Student: The target is a bacterial integron gene cassette protein, with the sequence: MSRDESQGGNKSMGKRIMRANHLNFGPVSARKETQVQKPFDALIAKGKAIDVTVLSGNHFPRGRVAIEASVYEQHVAWPNSAMRQHMIYLDEATRLNDVLRAAGDVTRHESPAEFVHRGIACDARTEKDIRHSFVLERFDDPDFTGWLIRQ

The starting minibinder is: MIEEVKREAKEFYKKEGPEPAYQDLKRFIRESARRNGVSEYSDDEVFAIAASAVIAAQEEANQ

Backbone model:
Amino acid sequence: MSRDESQGGNKSMGKRIMRANHLNFGPVSARKETQVQKPFDALIAKGKAIDVTVLSGNHFPRGRVAIEASVYEQHVAWPNSAMRQHMIYLDEATRLNDVLRAAGDVTRHESPAEFVHRGIACDARTEKDIRHSFVLERFDDPDFTGWLIRQ
Amino acid sequence: MIEEVKREAKEFYKKEGPEPAYQDLKRFIRESARRNGVSEYSDDEVFAIAASAVIAAQEEANQ
């Protein structure tokens, strides 16, 4: 869903210094990151992923966490249309926590780590409990570890 | 009433950046609820409001 807005969406990129509260000292500076758009930040800035670090709780080790926008829309969001189609209300916060927990369980696996999530996608053709394969991908930037949940 | 709390939480999250500690956001939401006449949300309700705020802020930033 797009909205006409006069300002560009790059304003928040300047906050990459902000770390999740897990480190007493930030990582030492890398030599050349000022010349390279960090891949994790680029996904968020383009709207391809949603930064959910503040919501990730104790499911993840220190670092930043993002979820691909399409995964969010299909497996977390539960719009009125889905409720009417399936005749079931599903709580979006609970759905988000469930995805985060499932992804967090594989943080120790070699990236990219595949995992299975059980739940009804909001655009599913049936209401059967359908298993979905997702991937947890690690981004090792000099300043942080990033975790992306994608399909 | 809850919509006002959601709006205030969104603005707080936007100001503090994408990585405020959850406990700071939770505290803000509970204080906002008091100002708006709600005595207390459950922890699950606070999480839902926080999630709404984060998503809305992200959507605005990506305009």

Tutor: Every structure and change in binding discussed here comes from computation, with nothing measured.

Student: The first round is F47Y. The binder's Phe47, in helix 3, lies against the target's Leu55 and Ala93. What happens?

Tutor: The calculation favors it, making it the incumbent, our best design so far. The pose shifts, and Tyr47 keeps both contacts, adds the target's Leu96 and hydrogen-bonds to the backbone of Leu55. The hydroxyl probably anchors a ring that already suits this nonpolar patch.

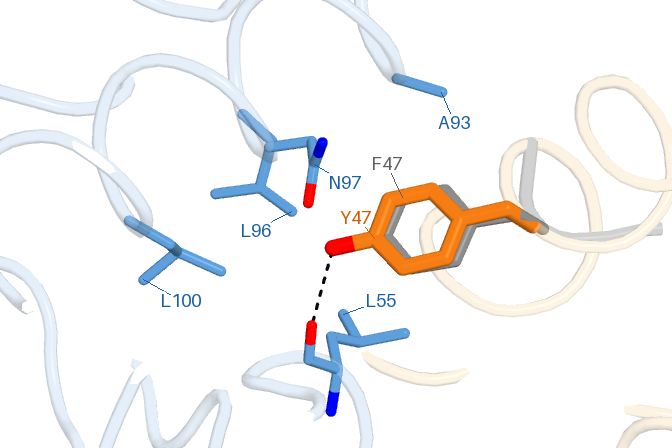
F47Y near the target's Leu55, Ala93 and Leu96, with the old side chain gray, the new one orange and target residues blue. Throughout, dashed lines are the polar contacts of just the one model drawn; the description keeps to bonds found in a majority of the models.

Student: What about A50V? Ala50, in the same helix, only grazes the target's Leu55.

Tutor: It is predicted to be harmless but no better, so it is not kept. Valine meets Leu55 more fully, which apparently adds little.

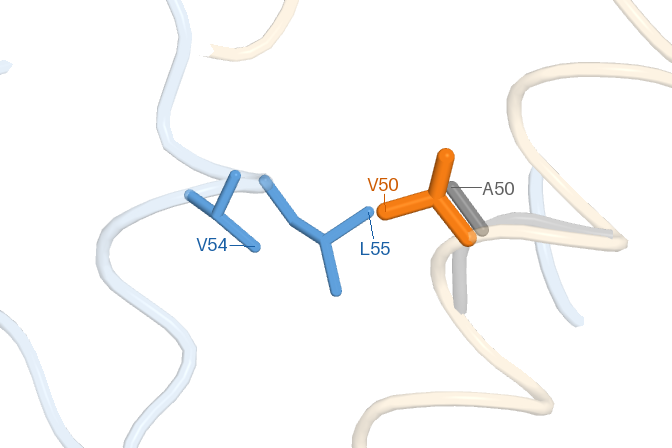
A50V beside the target's Val54 and Leu55.

Student: And A48I, where the helix 3 alanine just brushes the target's Ala93?

Tutor: The modelled interaction gets weaker, and Ala48 stays. Isoleucine does rest against Ala93, but the pose shifts and the binder's Ile55 loses the target's Ile50. The extra bulk may push the helix out of position.

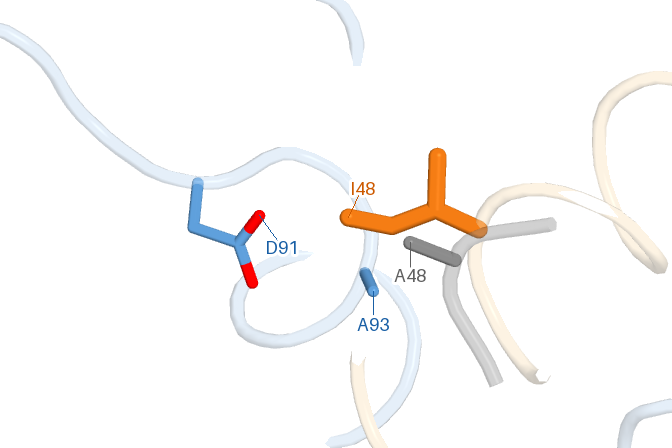
A48I with the target's Asp91 and Ala93.

Student: I55M replaces that Ile55 in helix 3, which contacts the target's Ile50 and Tyr72.

Tutor: The ranking holds about level, so the incumbent stands. Methionine reaches both partners, although the binder's Gln58 loses a hydrogen bond to the backbone of the target's Ala49. Either sizeable nonpolar side chain seems to serve.

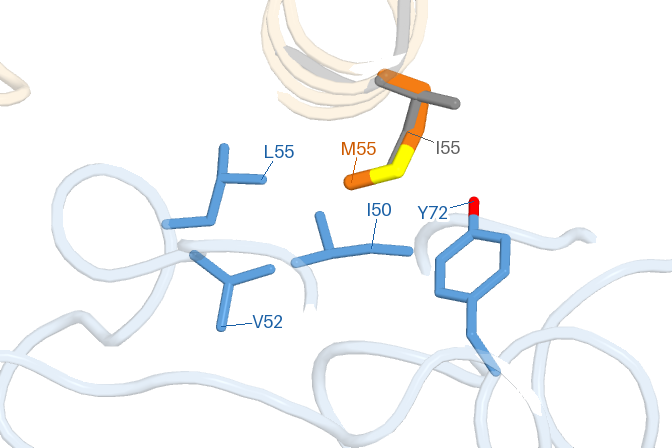
I55M among the target's Ile50, Leu55 and Tyr72.

Student: A21G alters a binder loop residue in faint contact with the target's Val54. How does it fare?

Tutor: The calculation is indifferent, and we keep alanine. Glycine is just as marginal a contact, suggesting the methyl group contributes little.

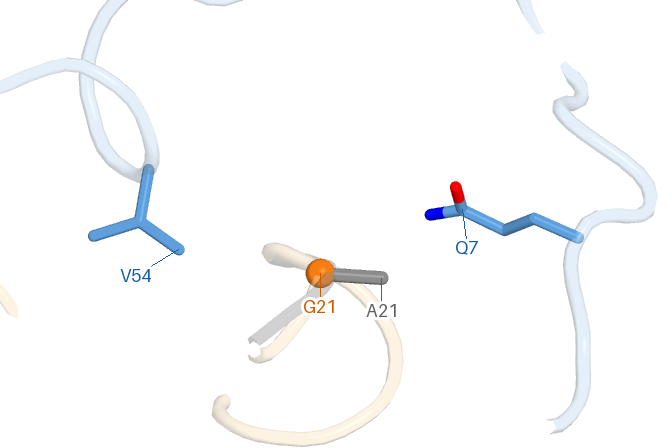
A21G near the target's Gln7 and Val54.

Student: Now Y47F and I55A together. Tyr47 has its backbone hydrogen bond and touches the target's Leu55, Ala93 and Leu96, while Ile55 meets Ile50 and Tyr72.

Tutor: The pair is strongly disfavored and dropped, with no reliable placement for the binder. Reverting to phenylalanine removes the hydrogen-bonding hydroxyl. But this variant is also simply the starting design plus I55A, which suggests that alanine is too small at 55 and compounds the loss.

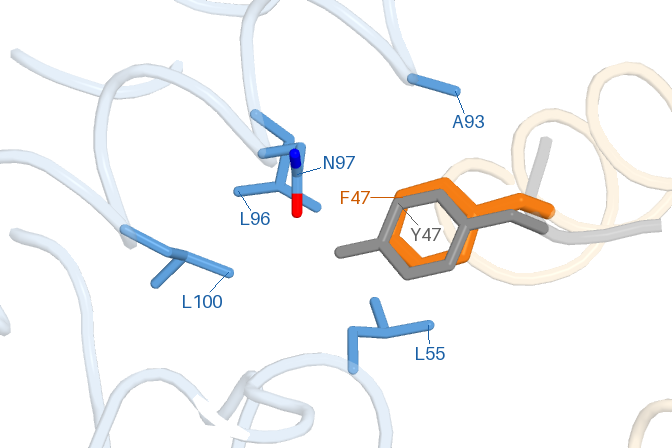
Y47F with the target's Leu55, Ala93 and Leu96.

Student: What of A50L with V54I? In helix 3, Ala50 skims the target's Leu55 and the binder's Val54 sits against it.

Tutor: They rank far lower and are discarded. The model cannot settle on a bound arrangement. Two enlarged side chains may crowd Leu55, but neither can be blamed individually.

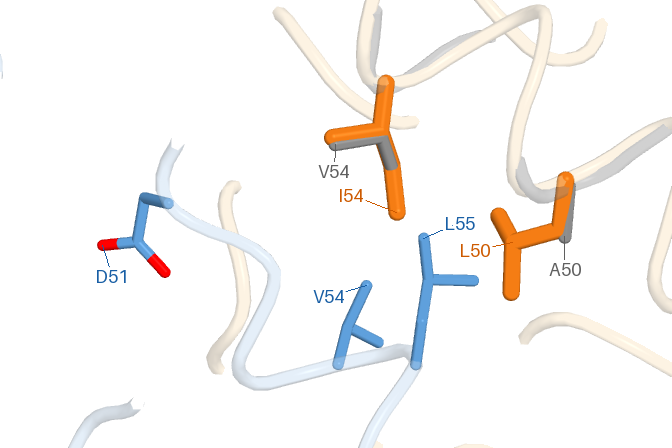
A50L and V54I, overlaid on the earlier pose, by the target's Val54 and Leu55.

Student: Y22E changes the helix 2 tyrosine that leans on the target's Val54.

Tutor: That is predicted to destabilize the complex greatly, so Tyr22 remains. No dependable pose emerges. Presumably a charged glutamate cannot replace the broad ring covering that nonpolar valine.

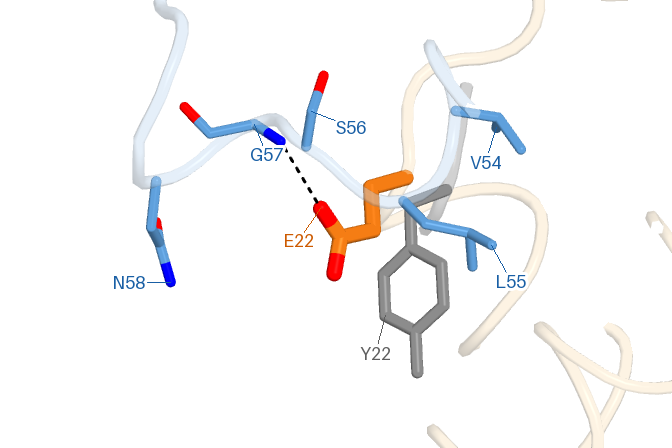
Y22E near the target's Val54, Leu55 and Ser56.

Student: And P20V? This loop proline hardly reaches the target's Val54.

Tutor: The modelled interaction gets much stronger, and this becomes the incumbent. Val20 makes proper contact with Val54, a good nonpolar match. Removing proline may also let the loop settle differently, since one contact is a thin explanation for so large a gain.

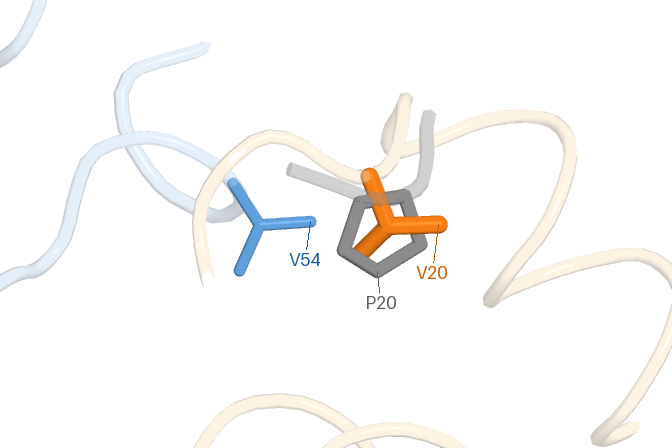
P20V beside the target's Val54.

Student: Next is Y47H. In this incumbent, Tyr47 hydrogen-bonds to the target's Leu55 backbone and touches Leu55, Ala93 and Asn97.

Tutor: The calculation disfavors it heavily, and tyrosine is retained. Histidine still touches Leu55 and Ala93, but lacks the hydrogen bond and the Asn97 contact. The binder's Ala51 and Val54 also lose Leu55, though Tyr22 gains it. The shorter, more polar ring probably seats helix 3 poorly.

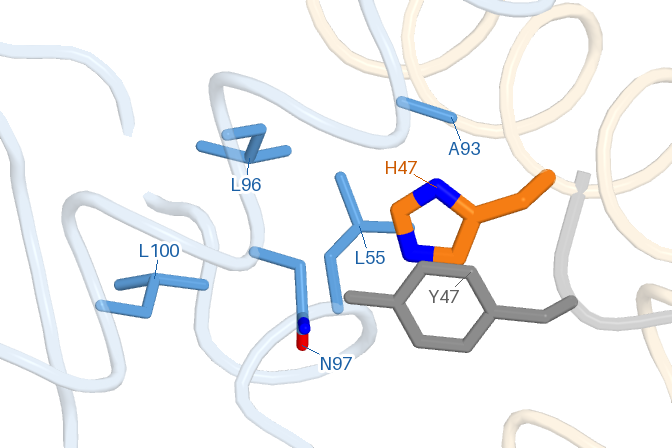
Y47H with the target's Leu55, Ala93 and Asn97.

Student: What does A51V do? Ala51, in helix 3, touches only the target's Leu55.

Tutor: It is predicted to be helpful and is carried forward. Val51 contacts Leu55, Ala93 and Leu96, so its branched side chain likely fills space that alanine leaves empty.

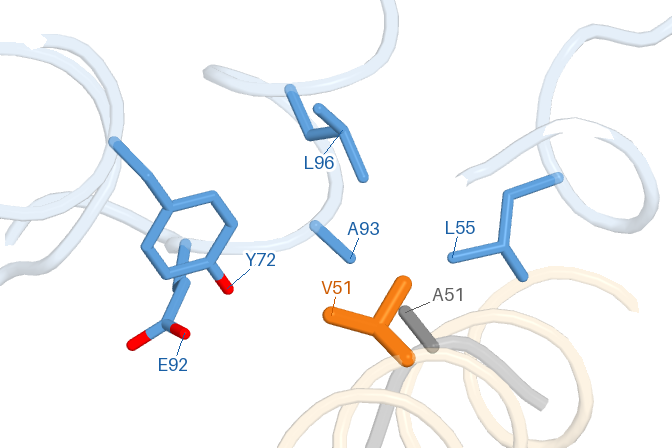
A51V among the target's Leu55, Ala93 and Leu96.

Student: A48S returns to the alanine at the edge of the target's Ala93.

Tutor: The ranking hardly moves, leaving the incumbent in place. Serine lightly touches the target's Asp91 and Ala93, and Tyr47 picks up Asn97 in this comparison. Unlike isoleucine, it seems small enough to fit.

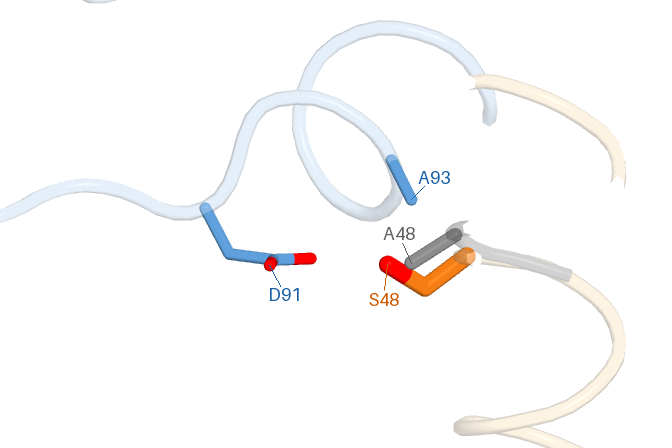
A48S next to the target's Asp91 and Ala93.

Student: K26E reverses a charge in helix 2, where Lys26 has no lasting contact with the target.

Tutor: It is predicted to be neutral and is not adopted. Glutamate finds no steady partner either, which probably explains the indifference.

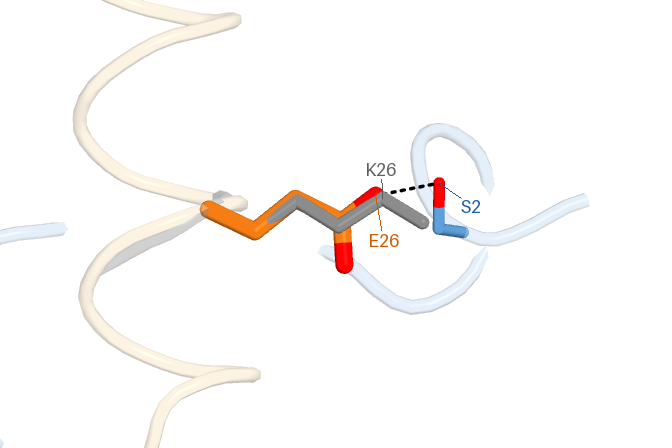
K26E shown with the target's Ser2.

Student: Suppose A48S comes with Q58Y. Ala48 brushes the target's Ala93, and Gln58, farther along helix 3, lies against its Ile50.

Tutor: Together they are predicted to stabilize the complex, and both enter the incumbent. Tyr58 touches the target's Ile50 and Gly47 and hydrogen-bonds to the Gly47 backbone. Ser48 again grazes Asp91 and Ala93, and Tyr47 gains Asn97. Since A48S alone made no real difference, Q58Y likely supplies the gain, again pairing a ring with a backbone hydrogen bond.

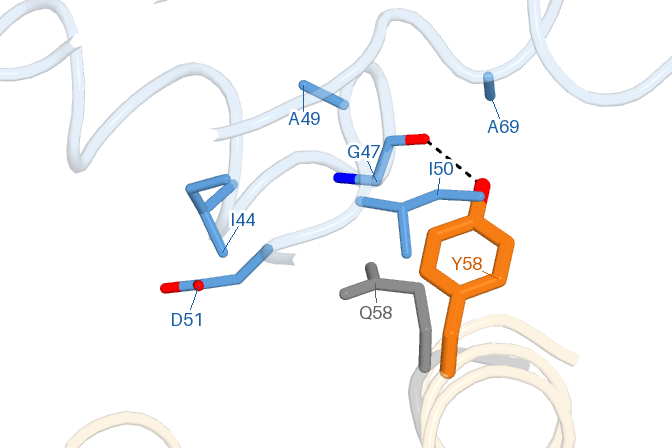
Q58Y with the target's Gly47, Ala49 and Ile50.

Student: How about P18A with V51I? The loop residue Pro18 meets the target's Asp51, and the binder's Val51 touches Leu55, Ala93 and Leu96.

Tutor: The pair ranks about the same, so neither is kept. Both new residues retain those partners, while Tyr47 loses Asn97. Both changes look tolerable, although opposing effects could cancel.

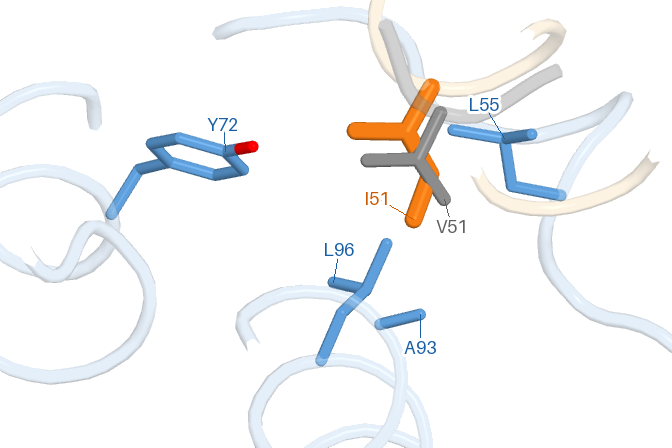
V51I among the target's Leu55, Ala93 and Leu96.

Student: Y22I puts another nonpolar residue in place of the tyrosine against the target's Val54. What is the result?

Tutor: It is predicted to be very harmful, and Tyr22 stays. As with glutamate, the binder has no convincing placement. Hydrophobicity alone thus seems insufficient; the ring's size and shape may matter, for the contact or for the binder's own fold.

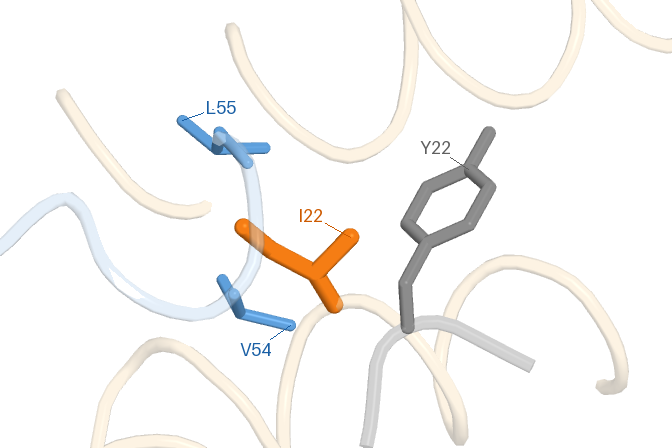
Y22I, overlaid on the earlier pose, near the target's Val54 and Leu55.

Student: V51T adds a hydroxyl where Val51 meets the target's Leu55, Ala93 and Leu96.

Tutor: The modelled interaction is essentially unchanged, and valine is kept. Threonine holds Leu55 and Ala93 but loses Leu96. Valine, isoleucine and threonine all branch close to the backbone, so that shape may count for more than reaching Leu96.

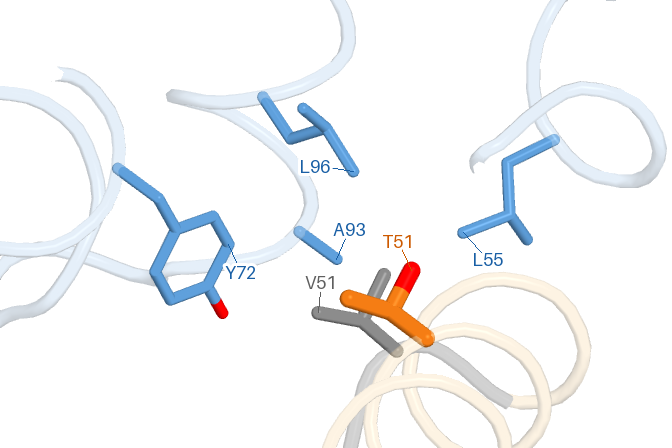
V51T with the target's Leu55, Ala93 and Leu96.

Student: And Y58R? Tyr58 touches the target's Gly47 and Ile50 and hydrogen-bonds to the Gly47 backbone.

Tutor: It ranks far lower and is set aside. The binder takes a different pose, with Arg58 against the target's Asn24, Phe25 and Gly26, hydrogen-bonded to the backbones of Asn24 and Gly26. A flexible, charged side chain probably cannot stand in for the ring at Ile50, and the new bonds do not compensate.

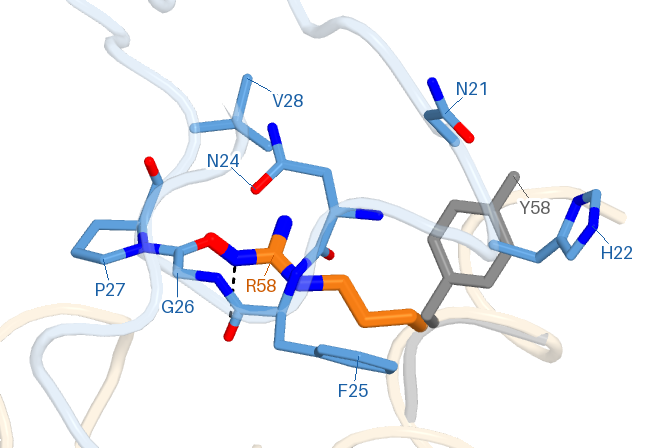
Y58R, with the old binder overlaid on the new pose, near the target's Asn24, Phe25 and Gly26.

Student: Which design comes out best overall?

Tutor: The one carrying P20V, F47Y, A48S, A51V and Q58Y. It ranks far higher than the start, and its predicted interface is confident. Its sequence is: MIEEVKREAKEFYKKEGPEVAYQDLKRFIRESARRNGVSEYSDDEVYSIAVSAVIAAYEEANQ

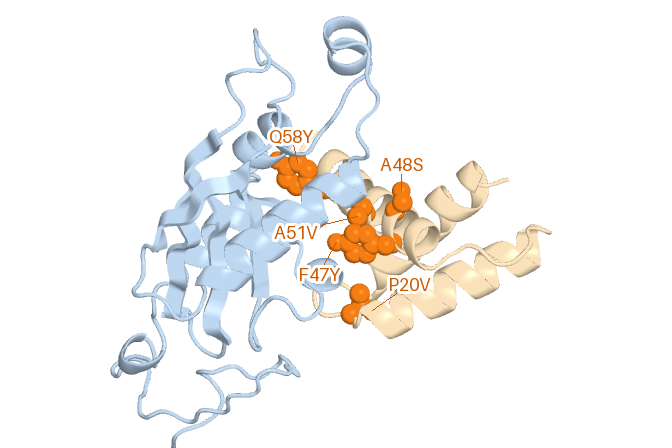
The final complex, with the target pale blue, the binder pale orange and side chains that differ from the start as orange spheres.

Student: So what does this target want from a binder?

Tutor: The predictions favor mostly nonpolar coverage of three neighboring patches, with tyrosines bonding to exposed backbone.

The target's Val54 is surrounded by the binder's Tyr13, Val20, Tyr22 and Leu25, with Pro18 nearby on the target's Asp51. Valine is much preferred to proline at 20, and tyrosine to glutamate or isoleucine at 22.

The target's Leu55, Ala93 and Leu96 take helix 3. Here the calculation favors tyrosine at 47, hydrogen-bonded to the Leu55 backbone, and a compact branched residue at 51, alongside the binder's Val54.

The target's Ile50, Tyr72 and Gly47 are best served by a sizeable nonpolar residue at 55, isoleucine or methionine, and by tyrosine at 58, bonded to the Gly47 backbone.

The predictions argue against replacing the binder's tyrosines at 22, 47 and 58 with the alternatives tried, shrinking 55 to alanine, putting a bulky residue at 48, or enlarging 50 and 54 together. Extra contact alone is no guarantee of a better predicted complex, especially when it displaces the rest of the interface.